# Nanobody variants against a strand-rich surface of P30636

The nanobody covered a patch of β-strands and adjoining loops on its target, the protein with UniProt accession P30636. This surface combined exposed backbone, charged side chains and a cluster of nonpolar residues. All complex structures were predicted, and every effect on binding was computed from them rather than measured.

Target sequence: MSKKLKPFEILEDSCASVCIWLNGEPTAISNRAENLWNKAKYRVATDGAVNEILKRKSFVEWPHIICGDFDSINKQIDTKNAKVVHLPDQDYTDLSKSVQWCLEQKTLTSWEFENIVVLGGLNGRFDHTMSTLSSLIRFVDSQTPVIVLDSRNLVLAVPTGDSNLDVNLEMTTKMCGIIPIVQKETIVSSIGLKYEMENLALEFGKLISTSNEVTTSQVFLKSSSSLIFSIELENWVYKLDSL

Starting nanobody: EVQLVESGGGLVQPGRSLTLSCAASGFTFSSYYYGWYRQAPGKQRELVAAIPEEGFLSDDSVRGRFTISRDNAKNSIYLQMNSLRPEDTALYYCARYTTGAFRSKGFDYWGQGTQVTVSS

Here is the predicted structure of the unmutated complex.
Amino acid sequence: MSKKLKPFEILEDSCASVCIWLNGEPTAISNRAENLWNKAKYRVATDGAVNEILKRKSFVEWPHIICGDFDSINKQIDTKNAKVVHLPDQDYTDLSKSVQWCLEQKTLTSWEFENIVVLGGLNGRFDHTMSTLSSLIRFVDSQTPVIVLDSRNLVLAVPTGDSNLDVNLEMTTKMCGIIPIVQKETIVSSIGLKYEMENLALEFGKLISTSNEVTTSQVFLKSSSSLIFSIELENWVYKLDSL
Amino acid sequence: EVQLVESGGGLVQPGRSLTLSCAASGFTFSSYYYGWYRQAPGKQRELVAAIPEEGFLSDDSVRGRFTISRDNAKNSIYLQMNSLRPEDTALYYCARYTTGAFRSKGFDYWGQGTQVTVSS
């Protein structure tokens, strides 16, 4: 059976999301990201994100949850009314621990949400960016989608098998990439891309699909392994301000 | 000396078929990936189809009509072109590359090209 992926739903007014604000460079957070954070049903900040949120206090809502190991943060940060959650496991990244904790809230509490949106996971230390991609693959089969977003990029994992990806063509430049980050040969076929693949062998270090282009609002992908799909977001305000 | 020599171009009527060939010499053929590019008058060169070790990709405008193949025993790459249209008129180039991502402008070695003209 084909899995339906609807990553642009996080940008719709009616979507109930958890928004996770990770550590990141300050320039990764756009007006779009601030709006997603403010409208989120649950706002979760990692301990490294709190200083950036404080700098933006006139524009962004305070977190509902502040999570992490807290070895470095508790002496200098007023958590106000946010619930503090200790995630001390040193074998997992902040992103993986945060996502897992949020998923547990659906079963252990009355939390109700349809998506997890991650901010700030695509910049800063490059090894953390790679860890973000690893975490997307780890959670690829979750019933609750995990989507990473910054000012220019929407990124998600696509599972093994058949997937139909809904694309809102008005919100994207259509430029996309299909990245075989799992460490094995990945056979891909597609419908709805400028460069259609027909049982094409992709493999990180041999052949990847970059600078491809979505041509329809429904993109079909058949894959022998999980993939990273990235698509570039349109910025209407930015385009109207430039010549 | 590295050589890629295209052949099989010509004048054909719309709806007909044509097979392009590219003979490679001067290097180990099986060690490389290949593609066909085309350039219409007044336009930029564009990728038509490419073939690595397994599977292939093609431009969406030719999908279902054009098929790229390779024969490692004959050191040759082919482009089977069916249901030809006037907009397929172009100079067609065979190209070689070693690794990386396929791009509309990406191959690092080219043949001289073979002309395909589709007109009634």

Residues were numbered sequentially along each chain, without an antibody numbering scheme. In the starting model, the nanobody's second complementarity-determining region (CDR2) and the framework after it ran alongside the target, with binder E54, F56, S58 and D60 forming main-chain hydrogen bonds to target A201, E198, E196 and K194, respectively. Binder L47, P52 and L57, together with F102 of CDR3, covered target Y195, M197, L200 and L207. Salt bridges joined binder D59 and D60 to target K194, and binder R63 to target E196 and E198.

Each mutant was built from, and compared with, the best design so far, here called the template. All replacements were in the binder.

## CDR2 and the flanks of CDR3

The mutant combining E54L, A101G and S104V ranked far worse than the starting design, which remained the template. Binder E54 had bonded to the backbone of target A201 while lying near the like charge of target E185. Binder A101 had only grazed target L207, I208 and T210, and S104 had lacked a consistent partner. The mutant could not be placed reliably on the target, so its contacts did not reveal which replacement was responsible.

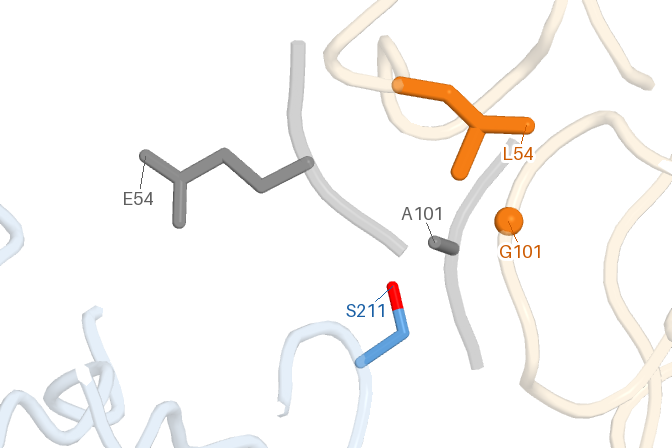
E54L and A101G near target S211, with the old binder laid onto the new pose; in the close-ups, old side chains are gray, new ones orange and target residues blue. Dashes in these pictures mark polar contacts in a single prediction; the discussion ignores those that don't recur across predictions.

P52Y, D59I and A101S together were predicted to improve binding, and this mutant became the template. Position 59 traded a salt bridge with target K194 for packing against target Y195, whose ring is a suitable partner for isoleucine. Binder R103 also came to rest on that tyrosine. Other contacts receded: Y52 only brushed target L200, where proline had lain against L200 and L207, and S101 made no regular contact. Binder E54 lost its bond to target A201, and binder R63 lost its bond to the target S190 backbone and its salt bridge with E198. Better coverage of Y195 may have outweighed these losses, although no replacement was tested alone.

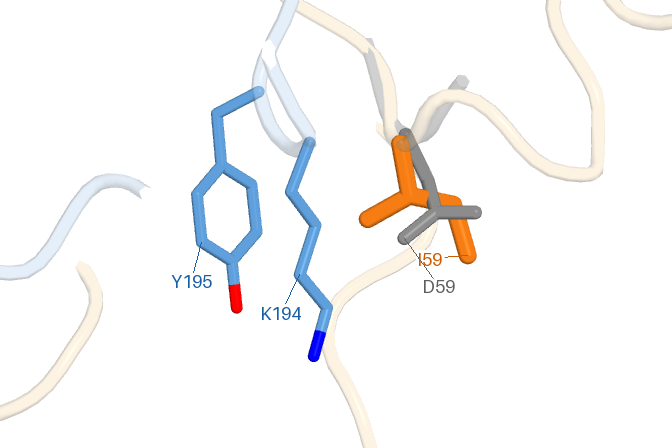
D59I beside target K194 and Y195.

The pair E54S and I59Y was predicted to be severely damaging and was not retained. In the template, E54 had no persistent contact, whereas I59 lay against target Y195. A tyrosine might have been too bulky for that space, but the model gave no dependable arrangement in which to check this, and a contribution from the serine could not be excluded.

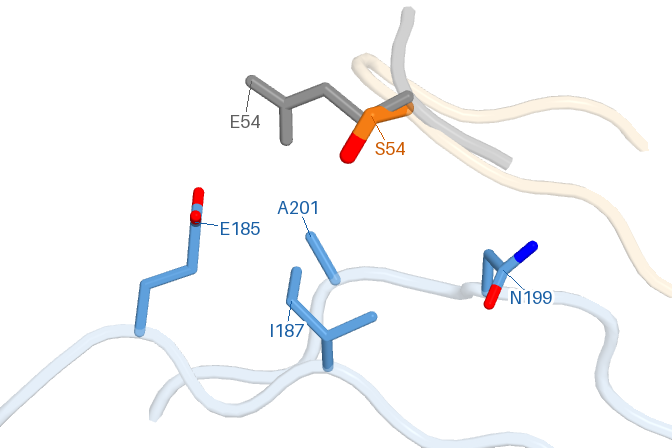
E54S with target E185, I187, N199 and A201.

## The CDR3 tip and CDR2 position 55

With G55R and F102Y, the nanobody was far less likely to bind, by the model, and the template was unchanged. Binder G55 had made glancing contact with target E198, N199 and L200, and binder F102 had rested on target L207. The replacements put a long, charged side chain where there had been none and added a hydroxyl to a ring facing a nonpolar residue. Either could have been unfavorable, and the predicted complex was too uncertain to distinguish them.

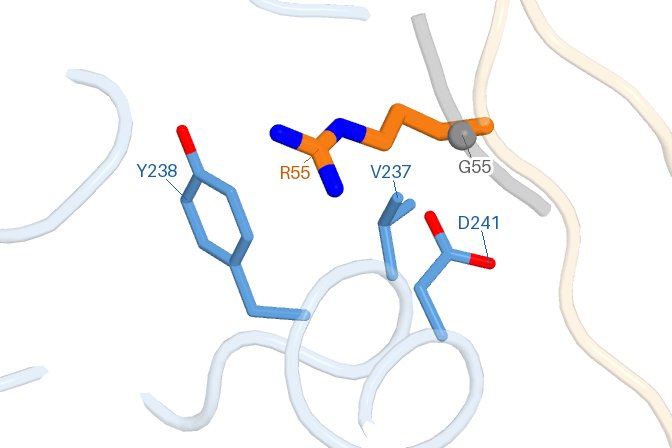
G55R with target V237, Y238 and D241, the old binder superposed on the new pose.

The mutant carrying F102W and R103V ranked better, and both replacements were carried forward. Whereas phenylalanine had packed only against target L207, tryptophan spread across target Y195, M197, L200, L202, L207, I208 and S209. Valine gave up the arginine's packing against target Y195 and S211 and merely skimmed T210 and S211. The contacts suggested that the larger indole ring filled the nonpolar patch more completely, though its effect was not separated from that of the valine.

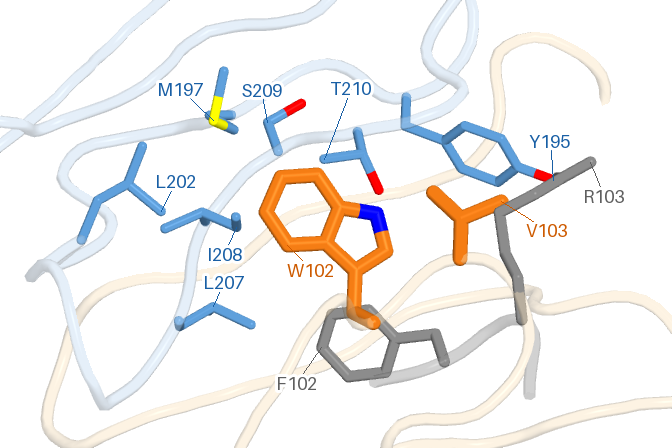
F102W and R103V among target Y195, M197, L202, L207, I208, S209 and T210.

G55E alone had a strongly negative predicted effect, so the glycine was kept. Its light contact with target E198, N199 and L200 gave way to a complex with no well-defined orientation. Glutamate may have been repelled by target E198. However, the mutant with a positive arginine here had also fared badly, so a need for glycine's small size or backbone flexibility was at least as plausible.

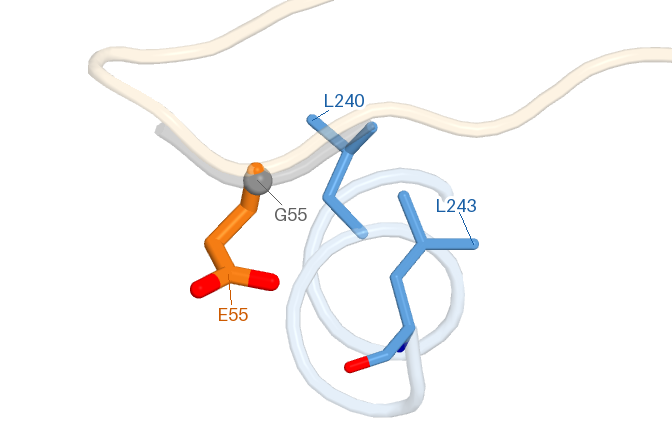
G55E with target L240 and L243, the old binder laid onto the new pose.

G55N combined with V103R ranked far worse and was set aside. Both original residues had touched the target only lightly, and the mutant's own contacts could not be assigned with confidence. Because earlier templates had accommodated R103, suspicion fell mainly on position 55, where even a neutral side chain may have been too much.

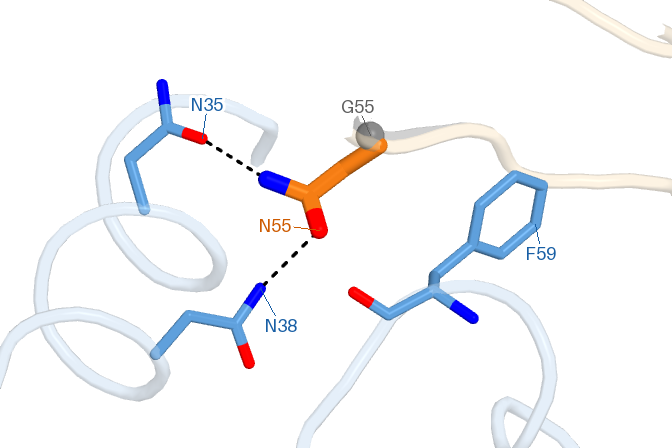
G55N with target N35, N38 and F59, the old binder superposed on the new pose.

W102Y with V103R was predicted to impair binding greatly, and the template kept W102 and V103. The broad contact between tryptophan and the target's nonpolar patch was replaced by no trustworthy binding mode. Both mutants containing Y102 had thus ranked poorly, consistent with a cost for burying its hydroxyl, although each also carried another replacement.

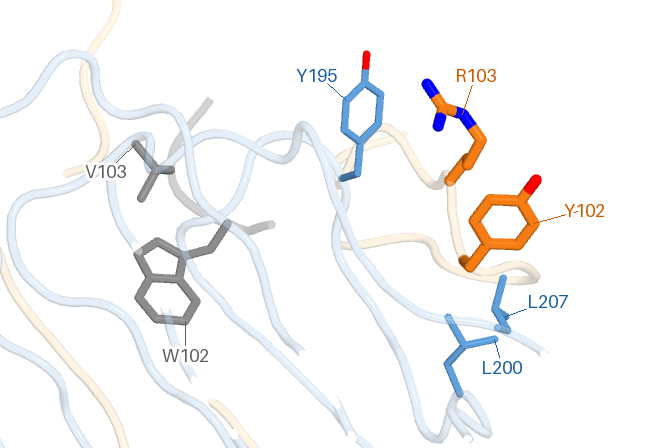
W102Y and V103R with target Y195, L200 and L207, the old binder laid onto the new pose.

## The backbone pairing along CDR2

The single replacement F56N made the nanobody much less likely to bind, by the model, and was discarded. Binder F56 had bonded to the main chain of target E198 while laying its ring against the same residue. Asparagine offers less packing surface and is a poorer strand former, so it may have disturbed the pairing. The mutant's placement was too doubtful to confirm this.

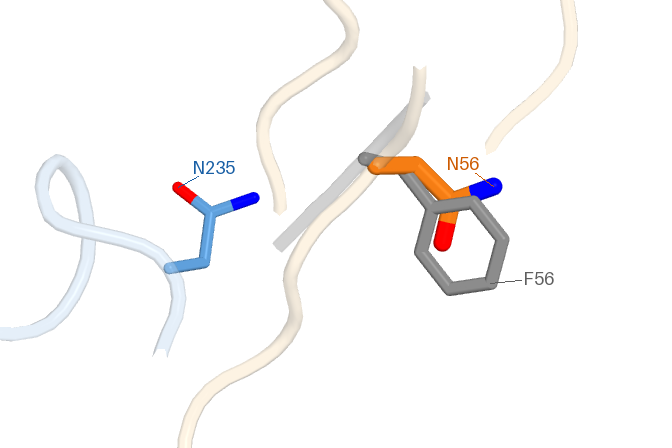
F56N with target N235, the old binder superposed on the new pose.

E54I, also made alone, was predicted to be advantageous and entered the template. Where glutamate had held no stable contact, isoleucine restored the main-chain hydrogen bond to target A201 and packed against that residue. Binder D60 gained packing with target E196, and binder R63 with target I191 and E198, although R63 lost its salt bridge to E196. An uncharged, β-branched residue probably favored the extended backbone while avoiding repulsion from target E185. Removing the charge had not been enough in the earlier leucine and serine mutants, but their other replacements clouded the comparison.

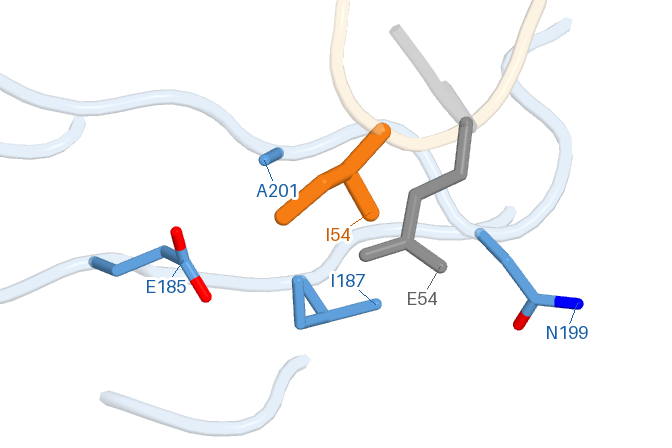
E54I with target E185, I187, N199 and A201, the old binder laid onto the new pose.

## The nonpolar patch and the neighboring glutamates

Y52W and S58H were predicted to be tolerated, with no clear gain, and were not adopted. Binder Y52 by now lay against target L200 and L207, and tryptophan did the same. Histidine preserved the serine's main-chain bond to target E196, adding a further hydrogen bond to it and packing against E196 and E198. Elsewhere, gains such as a backbone bond between binder S101 and target I208 came with losses, including the contacts of binder R63 with target S190 and I191. These changes may have cancelled out.

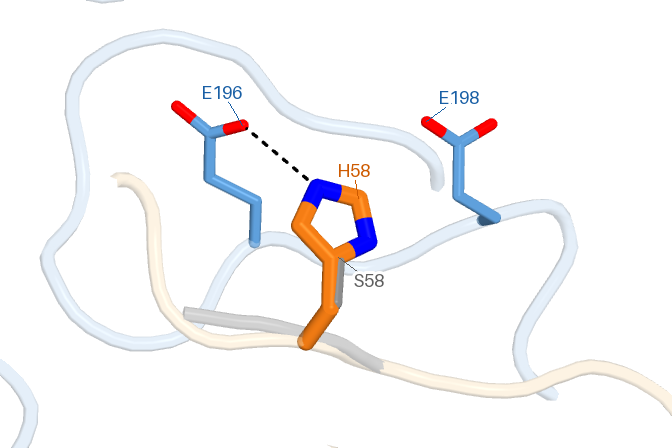
S58H beside target E196 and E198.

The mutant with G100S and W102M ranked about level with the template, which was retained. Glycine had scarcely reached target K206 and L207, whereas serine bonded to the K206 backbone and packed against L207. Methionine maintained contact with target M197, L200, L207 and S209, but lacked the tryptophan's packing with Y195, I208 and T210 and its hydrogen bond to the T210 backbone. A flexible nonpolar side chain therefore seemed able to cover the core of the patch, perhaps with compensation from S100.

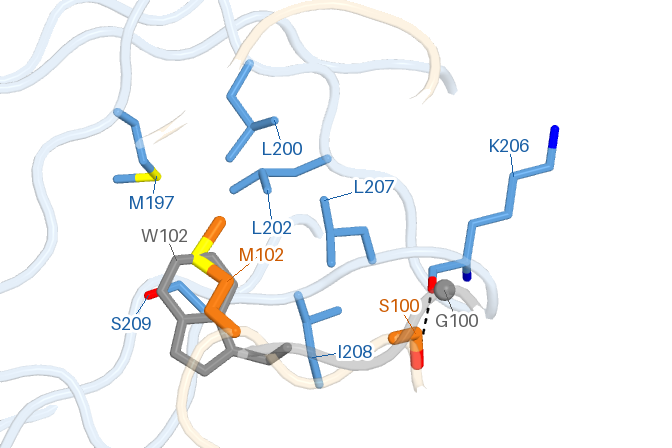
W102M and G100S with target M197, L200, L202, K206, L207, I208 and S209.

For F56T with S58N, the predicted effect was neutral, and the template again stood. Both positions kept their main-chain bonds, to target E198 and E196 respectively. Threonine lost the ring's packing against E198, while asparagine added a hydrogen bond to that glutamate. An aromatic residue at position 56 was therefore dispensable in this setting, suggesting that the F56N result had owed more to backbone preference than to loss of the ring.

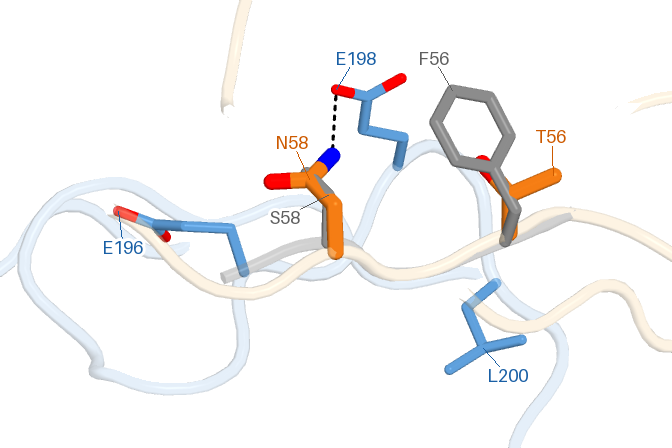
S58N and F56T beside target E196, E198 and L200.

F56K with S58Y ranked slightly better, and both were kept. The main-chain bonds again persisted, while packing against target E198 passed from binder position 56 to the new tyrosine. Lysine may have complemented the acidic surroundings, although it formed no salt bridge. Binder I59 shifted from target Y195 to K194, and binder D60 and R63 lost packing with target E196 and E198, respectively. The small net gain could not be assigned to either replacement.

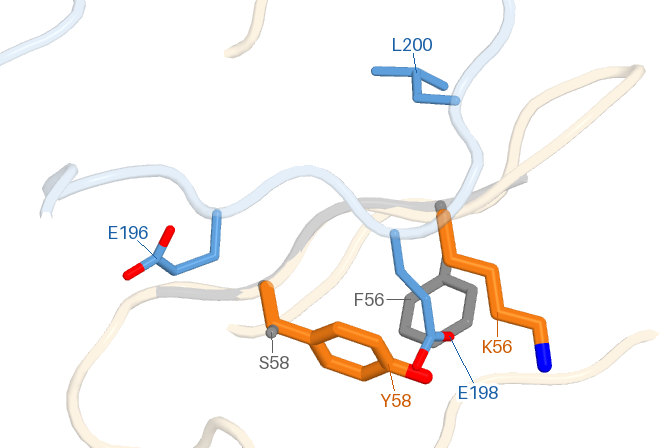
S58Y and F56K beside target E196, E198 and L200.

## The interface as a whole

This last mutant was the best of the series. It carried P52Y, E54I, F56K, S58Y, D59I, A101S, F102W and R103V, ranked far better than the starting design, and had a confidently predicted interface.

Final nanobody: EVQLVESGGGLVQPGRSLTLSCAASGFTFSSYYYGWYRQAPGKQRELVAAIYEIGKLYIDSVRGRFTISRDNAKNSIYLQMNSLRPEDTALYYCARYTTGSWVSKGFDYWGQGTQVTVSS

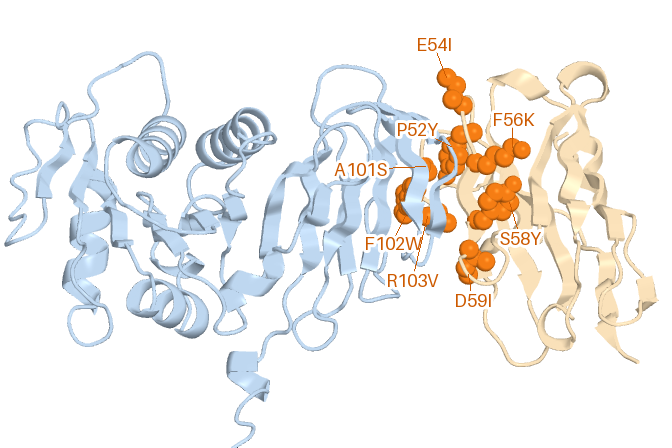
The final complex, with the target pale blue, the binder pale orange and side chains that differ from the start as orange spheres.

Overall, the predictions favored a binder whose positions 54, 56, 58 and 60 paired with the backbone of target A201, E198, E196 and K194. Isoleucine was preferred to glutamate at position 54, the only gain traced to a single replacement. Position 56 accepted phenylalanine, threonine or lysine, and position 58 accepted small polar or aromatic residues, with K56 and Y58 together slightly ahead.

Beside this pairing, the predictions favored nonpolar coverage of target Y195, M197, L200 and L207. Binder W102 supplied the broadest coverage, supported by L47, Y52, L57 and V103, and methionine was a comparable alternative at 102 when accompanied by S100. The models argued against replacing G55 or placing asparagine at position 56 and, less certainly because they were tested only in combination, against tyrosine at positions 59 and 102.